# Mutating a nanobody against an anti-anti-sigma factor

The target was an anti-anti-sigma factor from Stenotrophobium rhamnosiphilum, or possibly one domain of it.

Target sequence: MANSMTTLPTTLSFSTVSALLPQADTLIASGALDLSGVTRADSAGISLLLELNRRAQARGVQLRMTGANEQIRSLLSFFGLDEILTLA

Starting nanobody (VHH): QVQLQESGGGLVQPGGSLRLSCAASGSDATILQIGWYRQAPGKQREQVATIRSTGLINYADSVKGRFTISRDNAKNTVYLQMNSLKPEDTAVYYCNAVYEYPDGIYFASWGQGTQVTVSS

Predicted complex (target, then binder):
């Protein structure tokens, strides 16, 4: 299993989400998720971030979303996720 | 990508007014939201006013009653009328758009910013 902080793709879309979702427990294990490489998403990508947050909460962990640039922050704000997710 | 051009910033005395403009161009994307953010030195960028394609408008509490956002769809331009300006409104003001391409990918664009300075 990958031991590094997970590197998310530039585009969080249906196809990339399908590859990532089976790794959800690994992605949240450290309590941090690095968004520094992400600039765009579709609905599946947005849903993935919410699902990872939900799974972390179920484990009693506050998942910190780190490194979000202004583009992804703008998208998250539009969808109201900046009030749900912990953006560090 | 959607391109955004701001204009209308400047130096103004407390109690004065300015009108900012943001012209959008250059894409086959559908604009879902467009609006204004501002950033004072040493602070994070904050939302000022947004208008959604549905007509829904949001204002930051600090500007309600003083600022008015409006849209001219024929010119593809969004305006921010800023009245009763205060020194605390001093910042670089950025236009922002959130939009969707035909394939369902969401993206966002920022303008280069326009300086607003409110001082005696």
């Amino acid at each position: 299993m990958a031991n590094s902080m997970t590197t998310l793709p530039t585009t969080l879309s249906f196809s990339t989400v399908s590859a990532l979702l089976p790794q959800a427990d690994t992605l949240i294990a450290s309590g941090a998720l690095d968004l520094s490489g992400v600039t765009r998403a579709d609905s599946a990508g947005i849903s993935l971030l919410l699902e990872l947050n939900r799974r972390a909460q179920a484990r009693g962990v506050q998942l910190r979303m780190t490194g979000a640039n202004e583009q992804i922050r703008s998208l998250l704000s539009f969808f109201g996720l900046d009030e749900i997710l912990t953006l560090a | 990508q959607v391109q955004l051009q701001e204009s209308g910033g400047g130096l103004v005395q407390p109690g004065g007014s300015l009108r900012l403009s943001c012209a959008a161009s250059g894409s086959d994307a559908t604009i879902l939201q467009i609006g204004w953010y501002r950033q004072a030195p040493g602070k994070q960028r904050e939302q000022v006013a947004t208008i959604r394609s549905t007509g829904l408008i949001n204002y930051a509490d600090s500007v309600k009653g003083r600022f008015t956002i409006s849209r001219d769809n024929a010119k593809n331009t969004v305006y921010l009328q800023m009245n009763s300006l205060k020194p605390e409104d001093t910042a670089v003001y950025y236009c922002n758009a959130v939009y969707e391409y035909p394939d369902g990918i969401y993206f966002a664009s920022w303008g280069q910013g326009t300086q607003v300075t409110v001082s005696s």

The site combined a helical face of the target (E70, Q71, S74, L75, S77, F78, F79) with neighboring loops (T11, S13, T39, R40, A41, D42). All structures and binding outcomes here were computed predictions, not measurements.

Each step mutated the incumbent, the best design up to that point, and was compared with it. Residues belong to the nanobody unless marked as the target's, and numbering is sequential along each chain, not by an antibody scheme.

## Step 1: R52I

R52 in CDR2 lay against target F78 and hydrogen-bonded to its backbone. The isoleucine variant ranked worse and was dropped. I52 only grazed the ring, probably because a short hydrocarbon side chain lacks both arginine's reach and its hydrogen-bond donors.

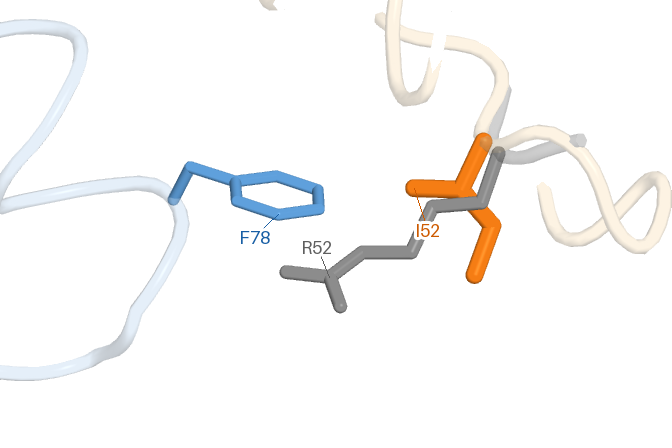
R52I beside target F78, with the old side chain in gray, the new one in orange and target residues in blue. The close-ups each come from a single predicted structure, whose polar contacts are dashed; the description keeps to bonds found in a majority of the models.

## Step 2: I34T

I34 in CDR1 had no lasting contact with the target. Threonine left the ranking essentially unchanged, so the incumbent stayed. T34 made no lasting contact either, and both side chains are branched, which may explain the tolerance.

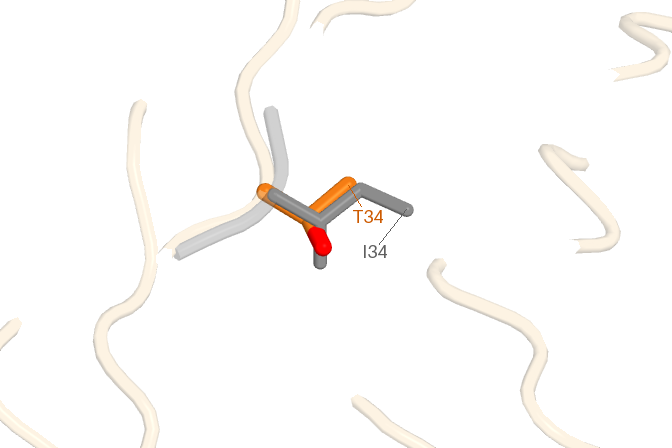
I34T, with no target residue near enough to be drawn.

## Step 3: R52F + N96D + Y106T + F107P

R52 held target F78, while in CDR3 N96 hydrogen-bonded to target S74 and F107 rested on target R40. Y106 formed a backbone-to-backbone hydrogen bond with target A41 and touched target D42, S43, L75 and F79.

The variant ranked far worse and could not be placed reliably on the target. Losing two CDR3 rings and the arginine together plausibly removed too much of the interface.

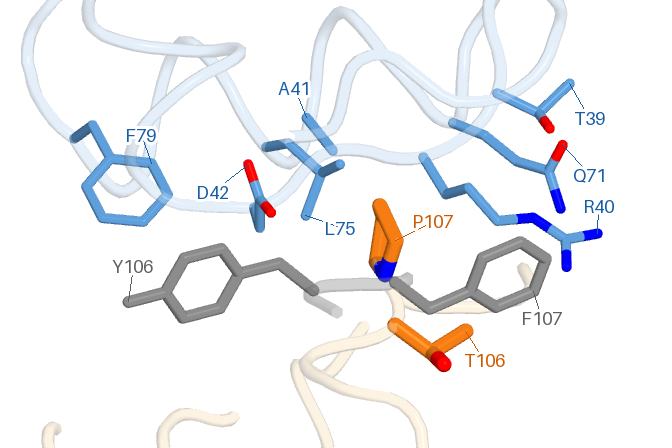
Y106T + F107P, laid onto the earlier design's pose, near target R40, A41, L75 and F79.

## Step 4: Q33L + R52K + I105N + Y106F

Q33 in CDR1 and R52 both met target F78, I105 in CDR3 leaned on target R40, and Y106 spanned the target's A41 loop and helical face. Together the mutations underperformed badly in silico, leaving the binding mode uncertain. R52K and Y106F look conservative, but their effects could not be separated from the polarity swaps at 33 and 105.

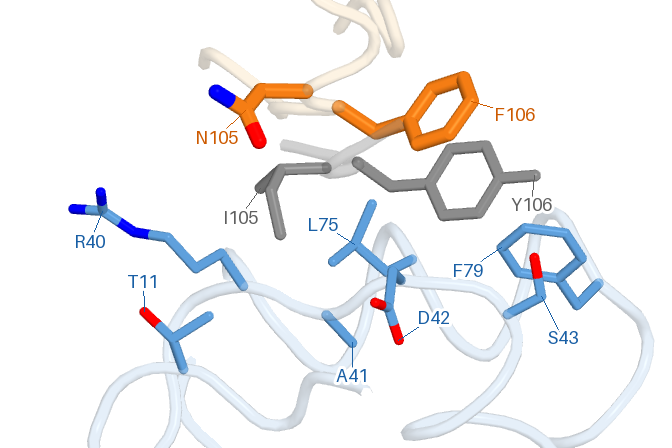
Y106F + I105N, overlaid on the earlier design's pose, with target R40, A41, D42, L75 and F79.

## Step 5: Y106S

The Y106 ring touched target D42, S43, L75 and F79. With serine there, the design ranked worse. The backbone bond to target A41 survived and I105 picked up target D42, but the ring's contacts vanished. The backbone bond apparently could not replace a large side chain covering the target's hydrophobic L75 and F79.

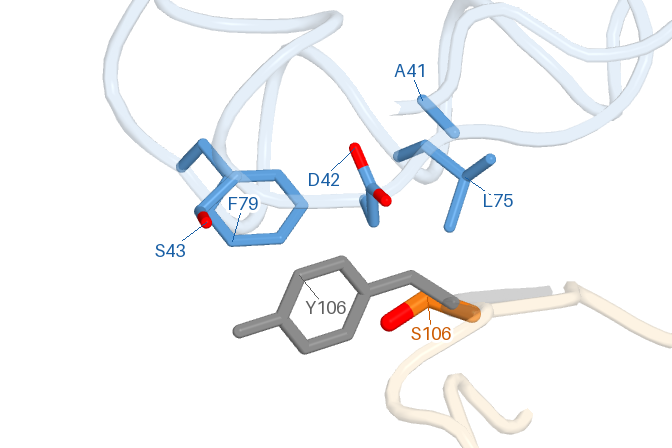
Y106S near target A41, D42, S43, L75 and F79.

## Step 6: I57T + Y99Q + Y106F

Neither I57 in CDR2 nor Y99 in CDR3 engaged the target consistently, whereas Y106 bridged its loop and helix. This combination outperformed the starting design in silico and became the incumbent.

F106 kept the backbone bond and touched target A41, D42, L75 and F79, while T57 and Q99 stayed out of the interface. Framework R45 newly met target E70, and A108 met target L75. The nanobody may have settled closer to the helix, though no single mutation could be credited.

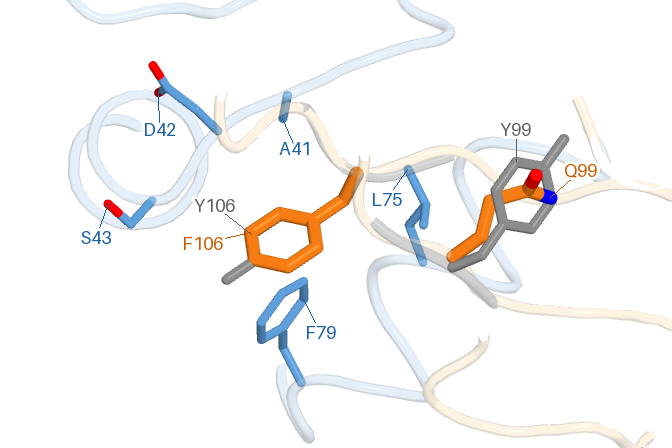
Y106F + Y99Q, with target A41, D42, S43, L75 and F79.

## Step 7: F107T

In the incumbent, F107 touched target R40 and Q71. Threonine ranked better and was carried forward. T107 kept only the contact with target R40, suggesting that a smaller, polar side chain suited the spot between these two polar residues better than a ring.

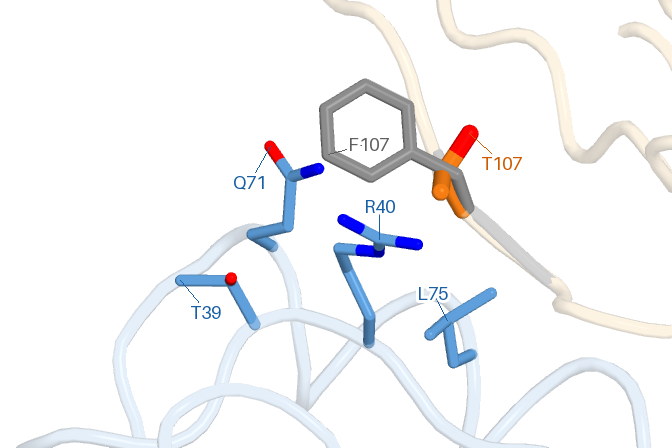
F107T among target T39, R40, Q71 and L75.

## Step 8: L32I + Q33Y + T107Y + A108Q

L32 and Q33 of CDR1 lay against target F78, T107 touched target R40, and the A108 backbone hydrogen-bonded to target Q71. The result ranked far worse, with no dependable docking arrangement. Three of the side chains grew, including a return to a ring at 107, so crowding was a possible cause.

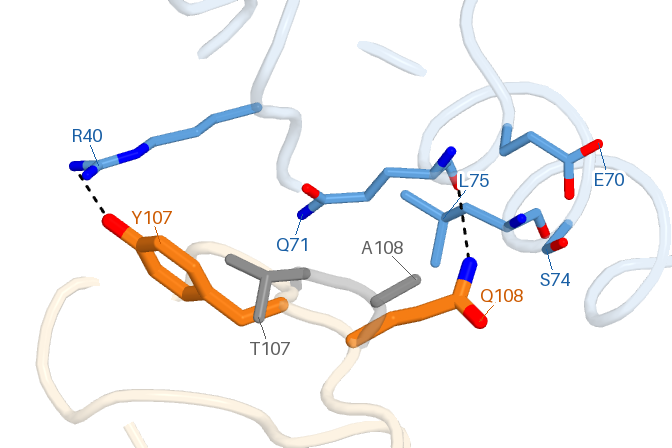
A108Q + T107Y near target R40, E70, Q71, S74 and L75.

## Step 9: N96L + V98I + F106W

Within CDR3, N96 hydrogen-bonded to target S74 and V98 touched target F78. F106 met target D42 and F79 and made the backbone bond to target A41. The variant underperformed in silico by a wide margin.

Contacts nevertheless spread: I98 added target S74 and L75, W106 added target S43, I46 and L75, and T107 bonded to the backbone of target T39. However, L96 touched target S74 without a hydrogen bond, and framework Q47 lost its bond to target S77. The extra bulk may have displaced polar pairings along the helix.

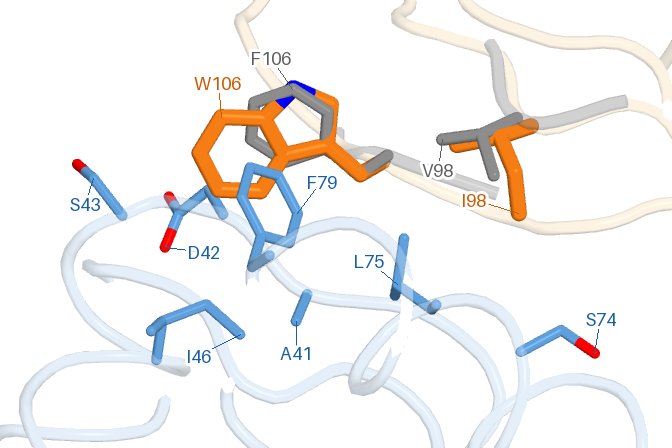
F106W + V98I, with target A41, I46, S74, L75 and F79.

## Step 10: L32R + T54D + F106Y + T107E

L32 rested on target F78, and T54 in CDR2 had no regular partner on the target. F106 touched target D42 and F79 beside its backbone bond, and T107 touched target R40. The set ranked better and took over as incumbent.

R32 still lay against target F78, and D54 remained uninvolved. Y106 kept the backbone bond and now covered target L75, F78 and F79, while E107 sat against target R40. Fuller coverage of the hydrophobic patch and an acid near the arginine could both have helped, although no salt bridge appeared and neither effect was isolated.

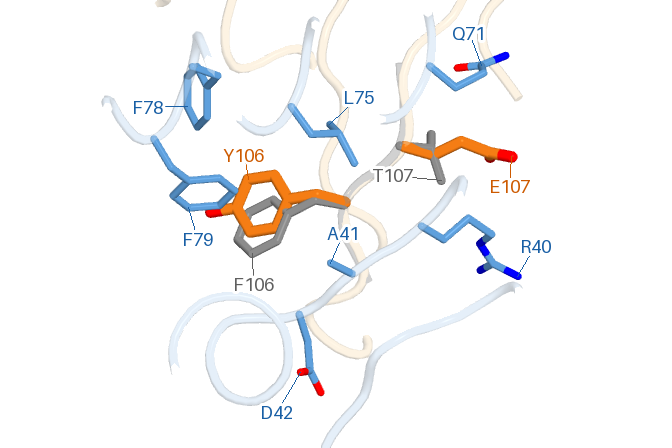
F106Y + T107E, with target R40, A41, L75, F78 and F79.

## Step 11: N96D + Y101T + A108P

N96 now only brushed target S74, as CDR3's Y101 did target R40, and A108 made its backbone bond to target Q71. These mutations ranked far worse than the incumbent.

D96 hydrogen-bonded to target S74, E107 formed a salt bridge with target R40, and framework W110 touched target Q71. But T101 drew away from the target, R52 stopped lying against target F78, and P108 touched target Q71 without the bond. Proline has no backbone NH and constrains a loop, so it may have contributed.

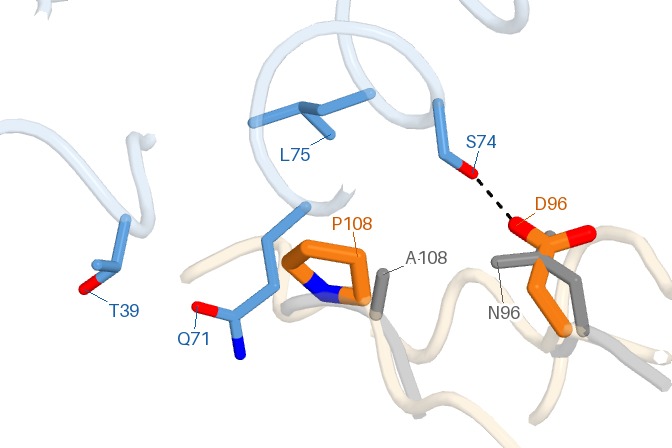
A108P + N96D near target T39, Q71, S74 and L75.

## Step 12: R52P + G104R + A108G

R52 gripped target F78, G104 in CDR3 skimmed target A41 and D42, and A108 bonded to target Q71. A large drop in ranking followed. G108 preserved the bond and R104 remained marginal, but P52 lost hold of the target. That loss echoed R52I and was a likely factor, though changes in loop flexibility may also have mattered.

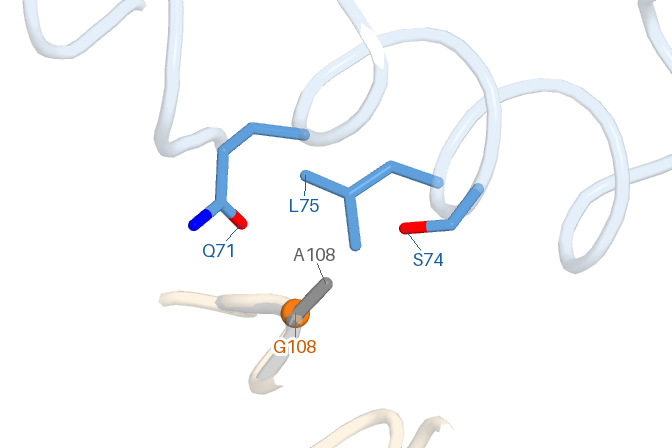
A108G beside target Q71, S74 and L75.

## Step 13: E107F

E107 lay against target R40. Restoring the original phenylalanine underperformed in silico. F107 touched target R40 and Q71, and Y106 lost contact with target L75. As in step 7, the ring's extra contact brought no benefit, consistent with a preference for a polar side chain here.

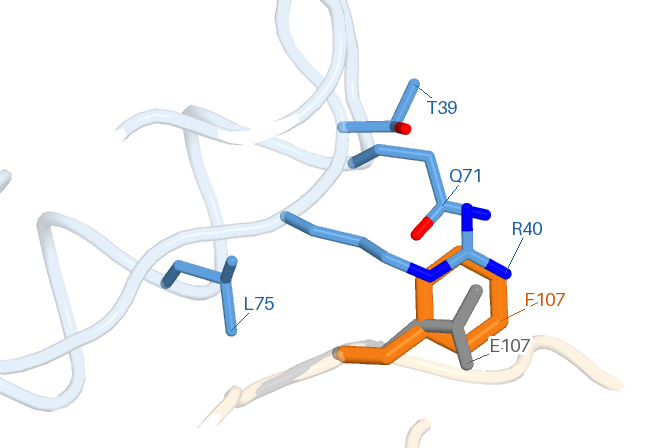
E107F with target T39, R40, Q71 and L75.

## Step 14: E107D

This mutation shortened the acid that touched target R40. The variant ranked about level with the incumbent, which was retained. D107 kept the contact and formed a salt bridge with target R40, while Y106 again lost target L75. The two effects may have offset each other, or neither may have mattered much.

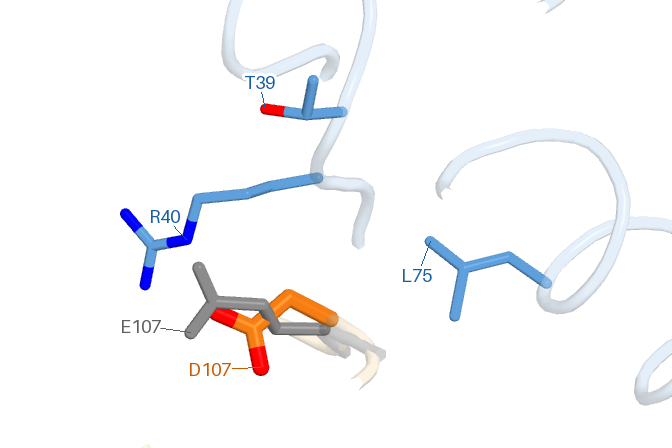
E107D with target T39, R40 and L75.

## Step 15: S109G

S109, at the end of CDR3, made only a glancing contact with target Q71. Glycine ranked far worse, and the complex could no longer be modelled with confidence. So slight a contact did not explain the result. Glycine may instead have loosened the backbone that positions residues 105 to 108.

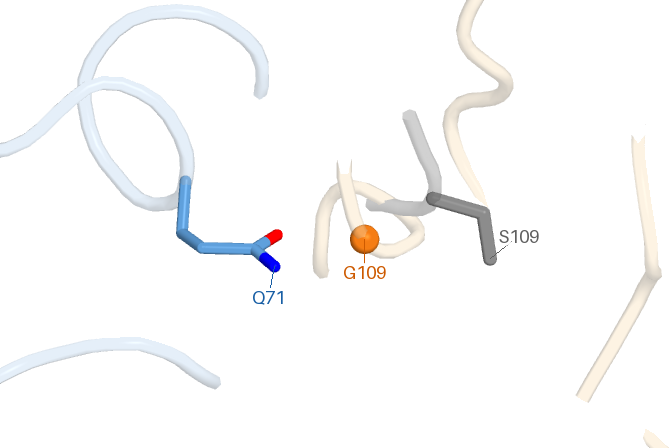
S109G, laid onto the earlier design's pose, near target Q71.

## Step 16: V98L + Y106S + E107D

V98 touched target L75 and F78, Y106 covered those two and target F79, and E107 met target R40. The trio underperformed heavily in silico and yielded no trustworthy placement. E107D alone had been neutral and Y106S had hurt an earlier design, so suspicion fell on the missing ring, possibly compounded by the larger L98.

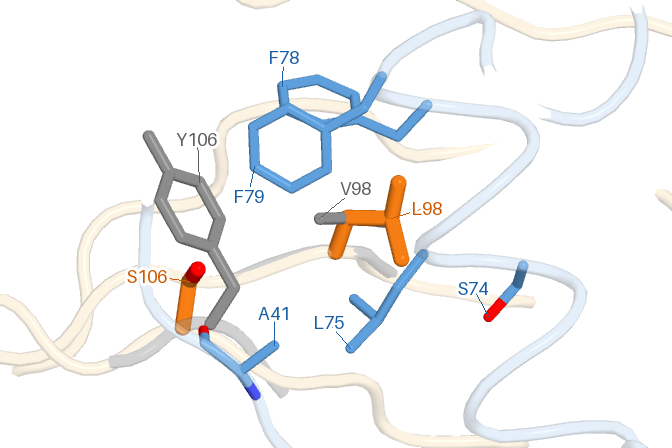
Y106S + V98L, overlaid on the earlier design's pose, with target A41, S74, L75, F78 and F79.

## Step 17: R52Y + Y101W + S109N

R52 lay on target F78 and bonded to its backbone, while Y101 and S109 grazed target R40 and Q71, respectively. The variant ranked worse. Y52 reproduced both of arginine's interactions, and W101 and N109 stayed peripheral, so the contacts offered no explanation.

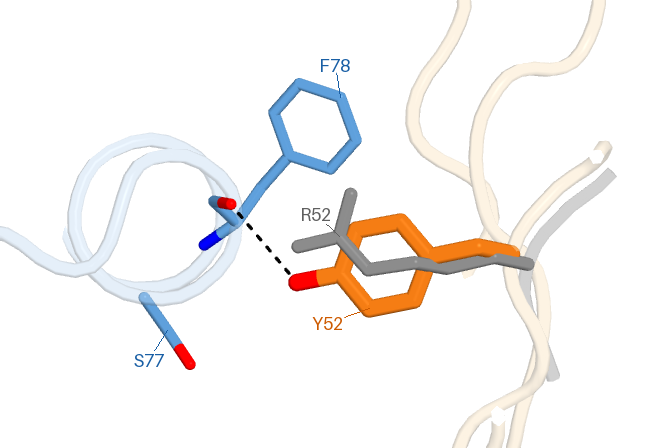
R52Y next to target S77 and F78.

## Step 18: I105R + Y106D + A108H

I105 touched target R40 and D42, Y106 covered the hydrophobic patch and bonded to target A41, and A108 bonded to target Q71. This design ranked far worse, with its position on the target unresolved. Against the earlier pose, it would have put a positive charge near target R40 and an acid on a nonpolar surface, both plausibly unfavorable.

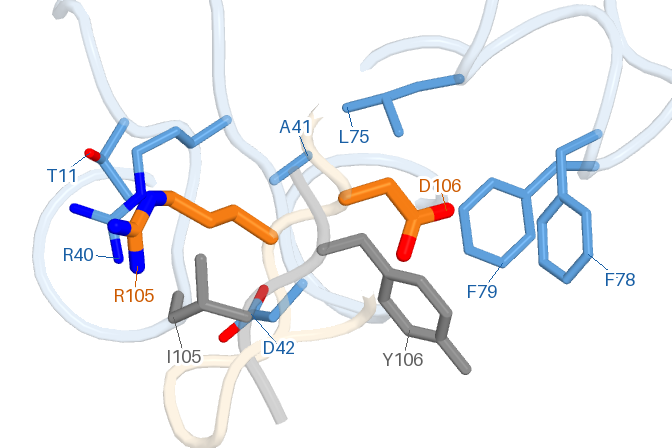
Y106D + I105R, laid onto the earlier design's pose, with target R40, D42, L75, F78 and F79.

## Step 19: E107Y

The glutamate at 107 had target R40 as its partner. Tyrosine underperformed the incumbent in silico. Y107 reached target T39, R40 and Q71, and W110 gained target S74. The resemblance to E107F suggested that an aromatic ring suited this spot poorly even when it carried a hydroxyl.

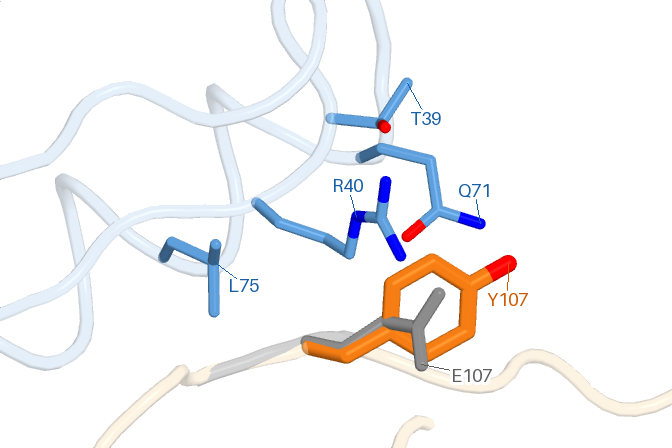
E107Y among target T39, R40, Q71 and L75.

## Final design

The best design came from step 10 and carried L32R + T54D + I57T + Y99Q + F107E, with position 106 back at tyrosine. It ranked far better than the start, and its predicted interface was confident.

Final sequence: QVQLQESGGGLVQPGGSLRLSCAASGSDATIRQIGWYRQAPGKQREQVATIRSDGLTNYADSVKGRFTISRDNAKNTVYLQMNSLKPEDTAVYYCNAVQEYPDGIYEASWGQGTQVTVSS

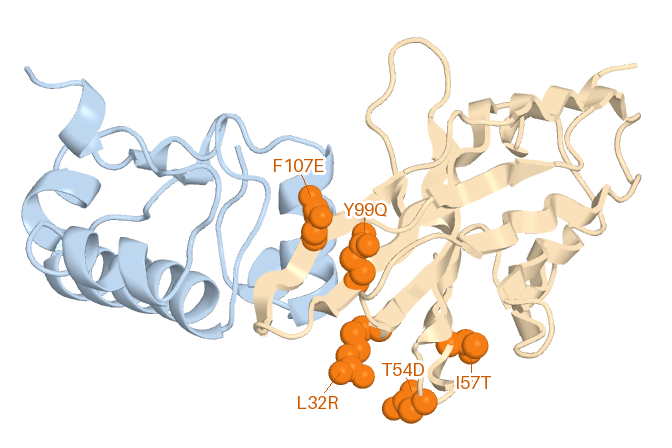
The whole final complex, with the target in pale blue, the nanobody in pale orange and side chains that differ from the start as orange spheres.

## What this target wants from a binder

The predictions favored covering the target's hydrophobic L75, F78 and F79 with an aromatic at 106, tyrosine or phenylalanine, supported by V98. Target F78 was also surrounded by R32, Q33 and R52. Arginine at 52 supplied both reach and a hydrogen bond to the target backbone, and every design that replaced it ranked lower.

Along the target's loop, the predictions favored a nonaromatic, polar residue at 107 beside target R40: threonine beat phenylalanine, glutamate beat both rings, and aspartate matched glutamate. I105 lay against target R40 and D42. Backbone hydrogen bonds from 106 to target A41 and from A108 to target Q71 held CDR3 in place. The framework also took part, with R45 and W110 on target E70 and Q47 bonded to target S77.

Single mutations argued against isoleucine at 52, serine at 106, rings at 107 and glycine at 109. Extra bulk at 98 and 106 and replacements for A108 also looked unfavorable, but were tested only in combinations. Added contacts, even a salt bridge, did not by themselves improve predicted binding.